# Mutating a minibinder against archaeal transcription factor E

The target is archaeal transcription factor E: MFVLSAVDDATLMKVAEALGDEEAVKVIEILKSSDEITDDEIANKTGIRLNNVRKILYKLYDHSLVSLRRTRDPKTGWFIFHWKLQPDQLEGFILSQKRRILEKLNIRLEYEKNHDFYYCRTPGCKRVPFEEAVELVFKCPTCGKPLTHYDNEKIVKVLTQKVEQLRKELGE

The starting binder is: MSAKELYNFFKNILEELLKEVDDEITRNFLEILIELIEDLFPEVPSSSDGDDDDDDDFSEIFVLIILFSILMELLEEFMKENQ

Predicted structure:
Amino acid sequence: MFVLSAVDDATLMKVAEALGDEEAVKVIEILKSSDEITDDEIANKTGIRLNNVRKILYKLYDHSLVSLRRTRDPKTGWFIFHWKLQPDQLEGFILSQKRRILEKLNIRLEYEKNHDFYYCRTPGCKRVPFEEAVELVFKCPTCGKPLTHYDNEKIVKVLTQKVEQLRKELGE
Amino acid sequence: MSAKELYNFFKNILEELLKEVDDEITRNFLEILIELIEDLFPEVPSSSDGDDDDDDDFSEIFVLIILFSILMELLEEFMKENQ
Repeated sequence: MFVLSAVDDATLMKVAEALGDEEAVKVIEILKSSDEITDDEIANKTGIRLNNVRKILYKLYDHSLVSLRRTRDPKTGWFIFHWKLQPDQLEGFILSQKRRILEKLNIRLEYEKNHDFYYCRTPGCKRVPFEEAVELVFKCPTCGKPLTHYDNEKIVKVLTQKVEQLRKELGE
Repeated sequence: MSAKELYNFFKNILEELLKEVDDEITRNFLEILIELIEDLFPEVPSSSDGDDDDDDDFSEIFVLIILFSILMELLEEFMKENQ
């Protein structure tokens, strides 16, 4: 038994906006406010041409963001297509991507925790770990200035907090 | 907007911030954020061959939006710690 979960409005709208389609934003807003709705009803509510509504709906369908249920009009024999937003599919994809991002953050966190860094203090030059600093004879390869110890404690603290936050959010 | 355009847009935002920040620790953190974008996209997002790139762009656009949202939260938290 499934309960329809709420989709984050801001995330869904950002996706529609990133696709560069203002009509898609309007269609998604109507889909979100309706349990199930026909293409004709969407066109009437948004003022978008029916053919354009259909193109948007089928694109969303191809990405599993909407489902399609059909019924037959007993008077005409034509199929009536009923569309419904699939927020569970979007939520699952978002969670999967957050897990990928958490993995990369943790790799960076472990790298920061397990290395001592050295830096010339010159904007535009990069920190290097101790192992590279030794090979460079503690001279910056870009500017030639001495490499001195760089305390990355603040970076480690912020990364640790975010990794812990994401683990809790993702039930890990 | 294509996934490539969005990738470049997000990196450019961080690179512009990097030009404006004088604080050594904040500059290094911004460089780490840029590296995180690059680590998730070891090849710059691009269209497939010249016919059609719709399906690939859609997934990459999602990942980029989620990633950038998280990076902005990180930067915000870092700026609080720097004060």

All structures and binding changes here are computed predictions, not measurements.

## Candidate 1

Problem: Is the binder predicted to bind more strongly with E to Y at position 24, F to Q at 29 and S to N at 59?

Solution: No, it appears far weaker. No reliable pose emerges, but losing E24's salt bridge to target R121 and F29's hydrophobic contact with target I155 and V158 may contribute.

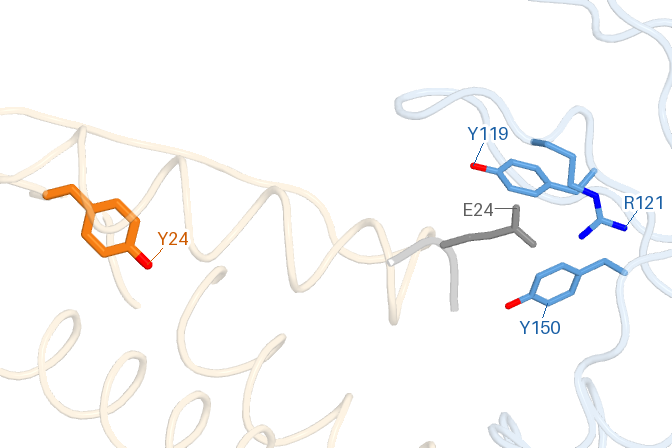
E to Y at 24, overlaid on the earlier pose, with the old side chain gray, the new orange, and target Y119, R121 and Y150 blue. These views use one predicted model apiece and draw its polar contacts as dashes; the description keeps to bonds found in a majority of the models.

## Candidate 2

Problem: Do D to E at position 39, S to V at 59 and N to L at 82 impair binding?

Solution: Yes, predicted binding suffers badly. Binder V59 gains contact with target H63 and F93, while L82 cannot keep asparagine's hydrogen bond to target K154. These changes hardly explain so large a drop.

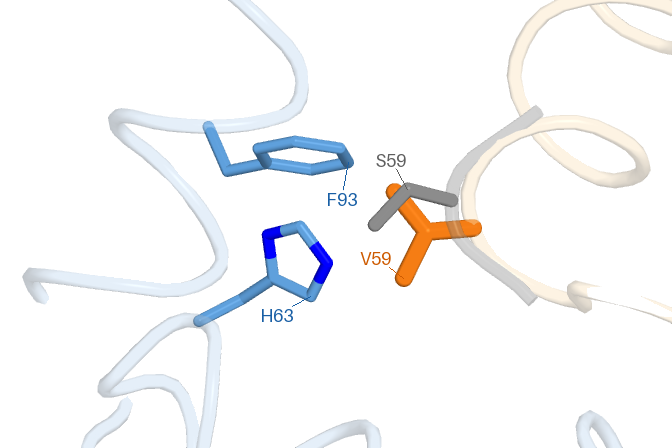
S to V at 59 near target H63 and F93, with the old binder overlaid on the new pose.

## Candidate 3

Problem: Should I prioritize E to V at position 35, F to I at 58 and E to K at 77?

Solution: No, predicted binding falls. Salt bridges to target R108 and K162 disappear, and the smaller I58 misses target V15 and L19. Both charge pairing and hydrophobic reach probably matter.

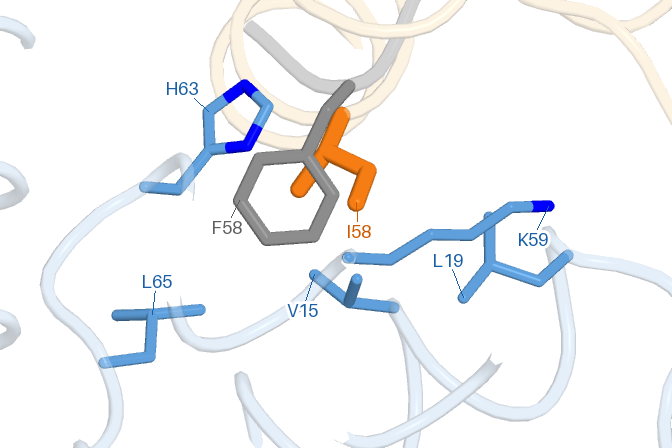
F to I at 58, with target V15, L19, K59 and H63.

## Candidate 4

Problem: Any penalty from I to Y at position 25, L to P at 67 and F to L at 78?

Solution: Yes, a large predicted one. Binder Y25 hydrogen-bonds to target D151's backbone, but L78 loses target K154 and I155. P67 still touches target I101, though proline may destabilize the binder's helix.

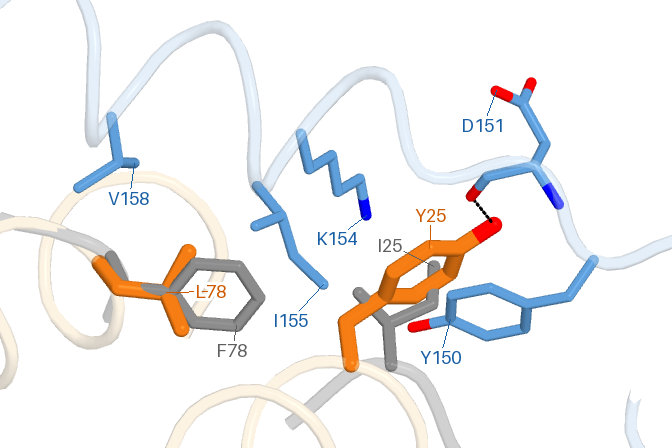
I to Y at 25 and F to L at 78, with target D151, K154 and V158.

## Candidate 5

Problem: Are I to A at position 32 and I to T at 66 predicted to strengthen binding?

Solution: No, it appears much weaker, and the pose is uncertain. Binder I32 normally meets target R108 and I155, and I66 meets target I94, Q97 and I101. Smaller or more polar replacements plausibly cover these surfaces poorly.

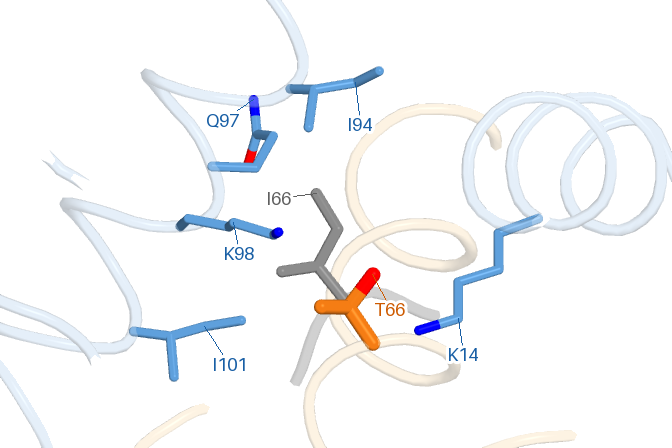
I to T at 66, with target I94, Q97 and I101.

## Candidate 6

Problem: Do R to L at position 27, I to G at 32 and N to D at 82 impair binding?

Solution: Yes, modelled binding weakens. Binder L27 only grazes target P123, and D82 loses the hydrogen bond to target K154. G32's backbone bonds to target R108, but glycine has no side chain to replace isoleucine's packing.

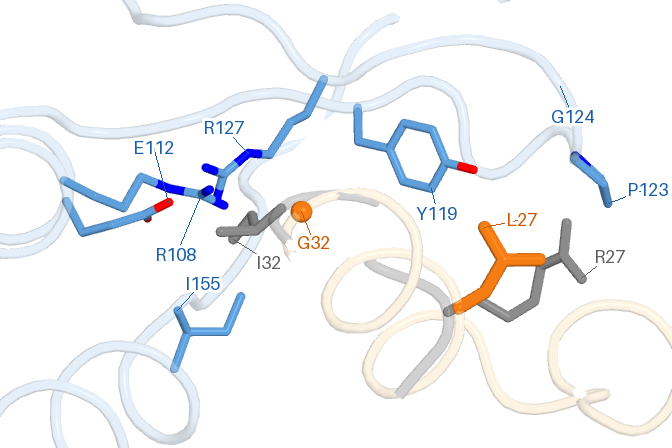
I to G at 32 and R to L at 27, with target R108, P123 and I155.

## Candidate 7

Problem: Should I prioritize L to I at position 36, I to V at 70 and F to Y at 78?

Solution: No, predicted binding falls sharply. Binder I36 loses target R108, Y78 loses target K154, and V70 keeps target I101. The chemistry changes little, suggesting that side-chain shape matters along these helices.

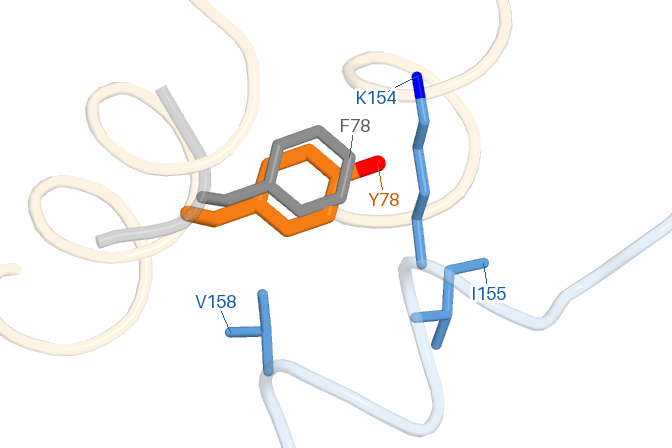
F to Y at 78, with target K154, I155 and V158.

## Candidate 8

Problem: Any penalty from N to Y at position 28, D to Q at 54 and L to M at 74?

Solution: None predicted, and no bonus, so the baseline stays. Binder position 28 switches its hydrogen bond from target Y150 to E112, M74 shifts to target L105, and Q54 loses the salt bridge to target K59. Gains may offset losses.

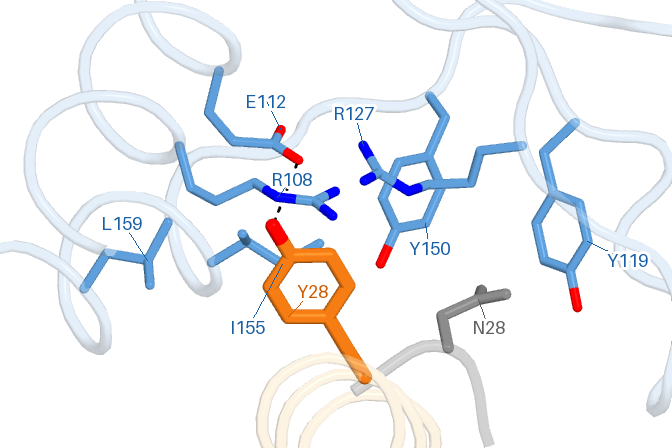
N to Y at 28, with target E112, R127 and Y150.

## Candidate 9

Problem: Are L to E at position 40 and F to L at 62 predicted to strengthen binding?

Solution: Yes, it appears stronger, and this becomes the baseline. Where binder L40 rested against target K104, the negative E40 forms salt bridges with both R100 and K104. Binder L62 trades target V15 and L90 for K14 and A18, keeping F93. Charge matching is an attractive explanation, but neither mutation is tested alone.

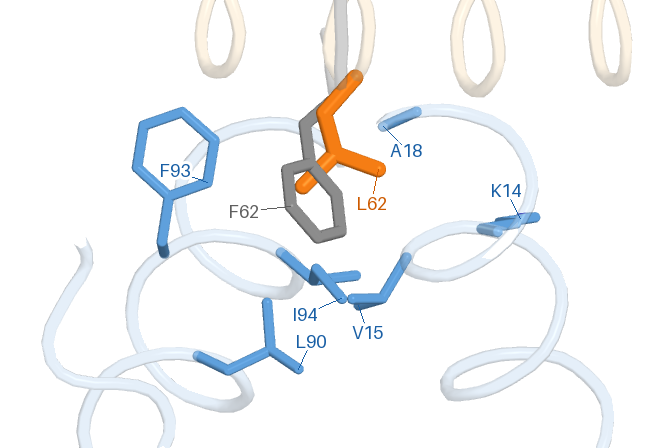
F to L at 62, with target K14, V15, A18 and F93.

## Candidate 10

Problem: Do I to T at position 32 and D to Y at 53 impair binding?

Solution: Yes, predicted binding drops. Binder T32 exchanges packing against target R108 and I155 for a hydrogen bond to R127, while binder N28 loses its bond to target Y150. Loop position 53 makes no lasting contact either way, so threonine is the likelier cause.

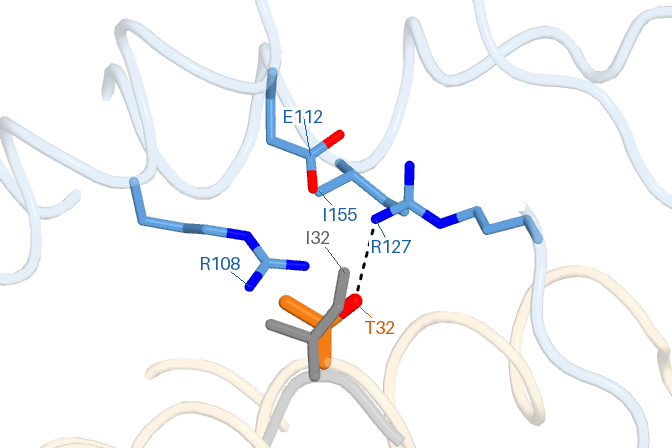
I to T at 32, with target R108, R127 and I155.

## Candidate 11

Problem: Should I prioritize I to V at position 32, E to Q at 73 and F to A at 78?

Solution: No particular reason; predicted binding is comparable, and the baseline stays. Binder V32 preserves contact with target R108 and I155, and Q73 hydrogen-bonds to target K162 in place of a salt bridge. A78 scarcely reaches the target, suggesting the ring is dispensable here.

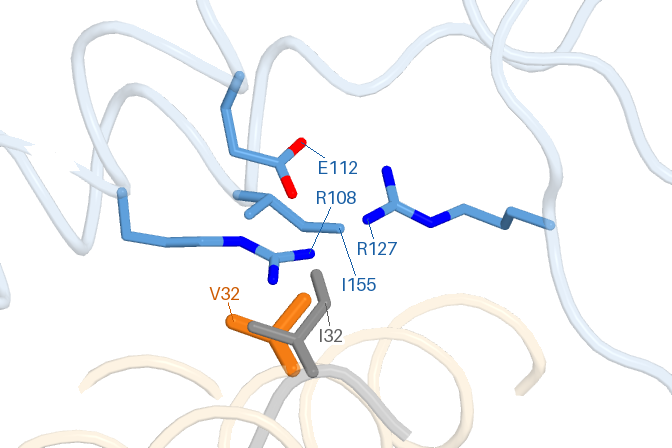
I to V at 32, with target R108 and I155.

## Candidate 12

Problem: Any penalty from E to R at position 24, F to V at 58 and L to F at 62?

Solution: Yes, a heavy predicted penalty, with a different pose. Binder positions 58 and 62 leave the patch around target A18 and F93 for Y119 and Y150. Reversing the charge facing target R121 and shrinking binder F58 may both undermine the original fit.

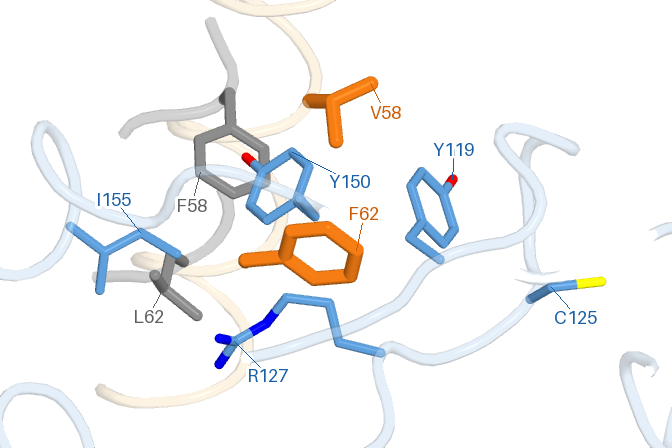
L to F at 62 and F to V at 58 near target Y119 and Y150, with the old binder overlaid on the new pose.

## Candidate 13

Problem: Are I to V at position 25, S to V at 48 and V to L at 63 predicted to strengthen binding?

Solution: Yes, it appears stronger, and all three join the baseline. The longer binder L63 keeps target Q97 and also reaches R100 and I101. V25 loosens contact with target K154, and V48 has no steady partner. Leucine's added packing is the plausible contributor, though it is not isolated.

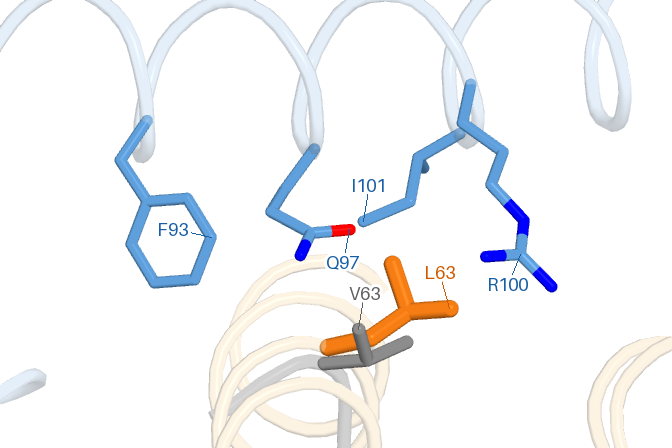
V to L at 63, with target Q97, R100 and I101.

## Candidate 14

Problem: Do E to Q at position 31, D to S at 55 and I to K at 61 impair binding?

Solution: No, predicted binding holds level, and the baseline stays. Binder S55 removes a negative charge near target D62, while K61 keeps contact with target A18 and hydrogen-bonds to its backbone. Both look helpful, yet bring no net gain.

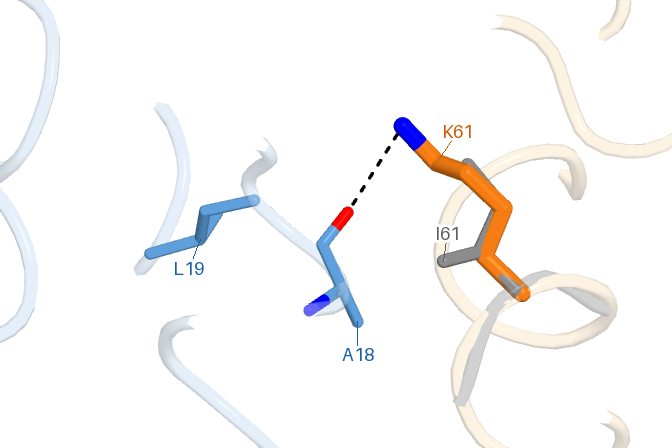
I to K at 61, with target A18 and L19.

## Candidate 15

Problem: Should I prioritize L to W at position 36, L to Y at 74 and F to R at 78?

Solution: No, predicted binding plunges. Binder W36 trades target R108 for I101, Y74 loses target L159, and R78 finds no stable contact. The bulky rings may fit poorly between the helices.

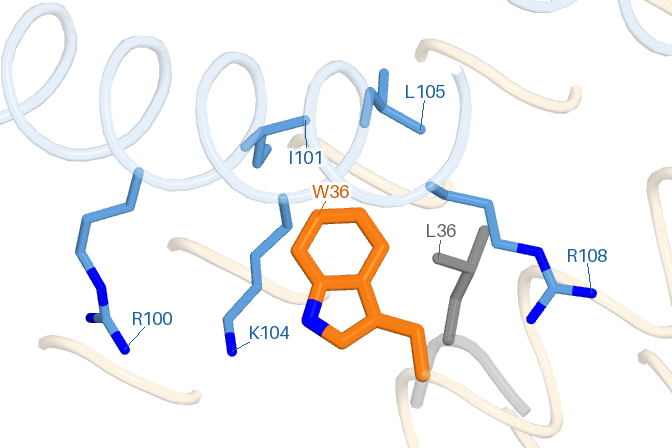
L to W at 36, with target I101, K104, L105 and R108.

## Candidate 16

Problem: Any penalty from D to N at position 55 and N to Q at 82?

Solution: None predicted, nor any bonus, so neither is kept. Binder Q82 preserves the hydrogen bond to target K154. N55 sheds both repulsion from target D62 and contact with target H63, which may cancel out.

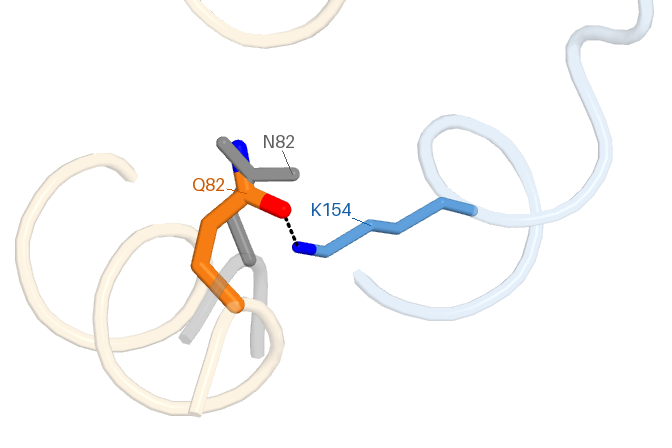
N to Q at 82, with target K154.

## Candidate 17

Problem: Are F to E at position 29, S to L at 59 and E to R at 73 predicted to strengthen binding?

Solution: No, it appears far weaker. Binder E29 leaves target I155 to pair with K162. R73 pairs with target E169 but approaches the like-charged K98, and L59 meets target F93. The new contacts apparently cannot replace the old packing and charge arrangement.

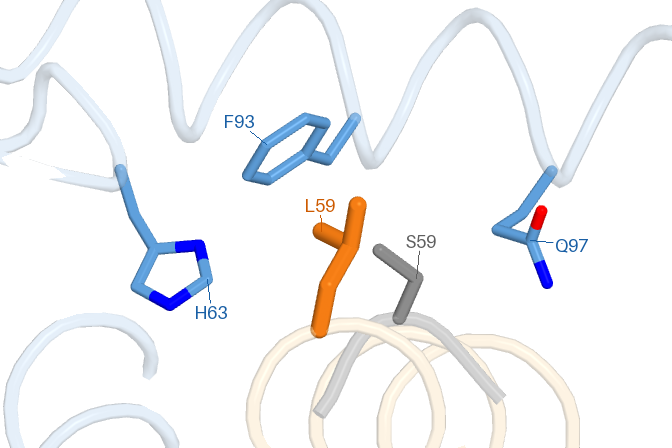
S to L at 59, with target H63, F93 and Q97.

## Candidate 18

Problem: Do F to H at position 58 and L to I at 62 impair binding?

Solution: Yes, modelled binding declines. The more polar binder H58 loses target V15, A18, L65 and F93, while I62 trades target K14, A18 and I94 for V15. This largely hydrophobic patch is probably less well covered.

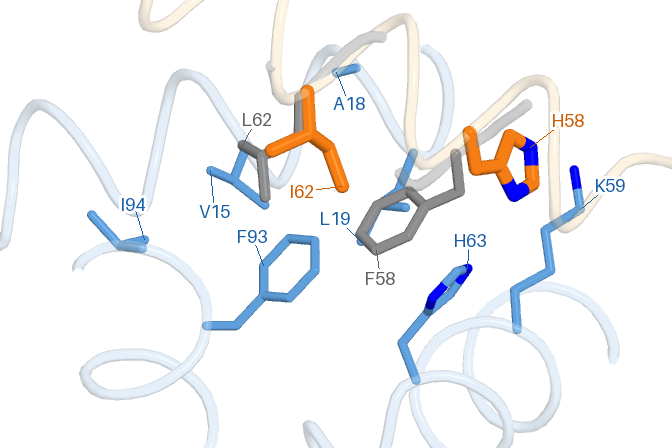
F to H at 58 and L to I at 62, with target V15, A18 and F93.

## What the target wants

The best design combines the mutations of candidates 9 and 13: MSAKELYNFFKNILEELLKEVDDEVTRNFLEILIELIEDEFPEVPSSVDGDDDDDDDFSEILLLIILFSILMELLEEFMKENQ

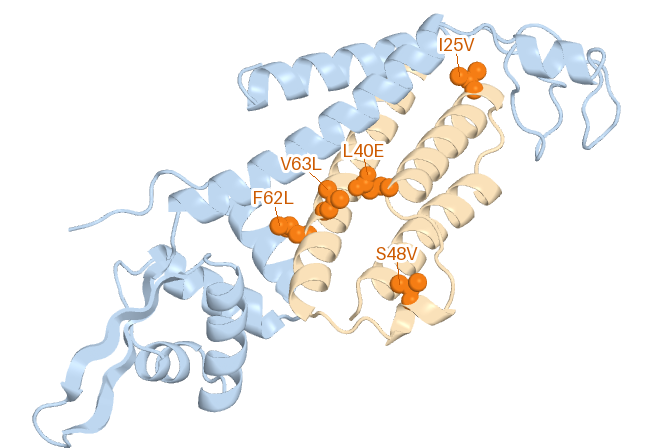
The final complex, with the target pale blue, the binder pale orange and side chains changed from the start as orange spheres.

The predictions favor a hydrophobic binder face: F58 and L62 around target A18 and F93; L63, I66, L67 and I70 along target I101; and F29, L36 and L74 against target I155, L105 and L159, respectively. Binder position 32 appears to suit isoleucine or valine.

They also favor glutamates facing the target's positive charges: binder E24 with R121, E35 with R108, E40 with R100 and K104, and E73 and E77 with K162, although glutamine seems tolerated at 73.

Because mutations come in groups, these preferences are inferences. The predictions argue against reversing those charges, putting proline at 67, shrinking F58, making 29 or 32 polar, and placing bulky rings at 36 and 74.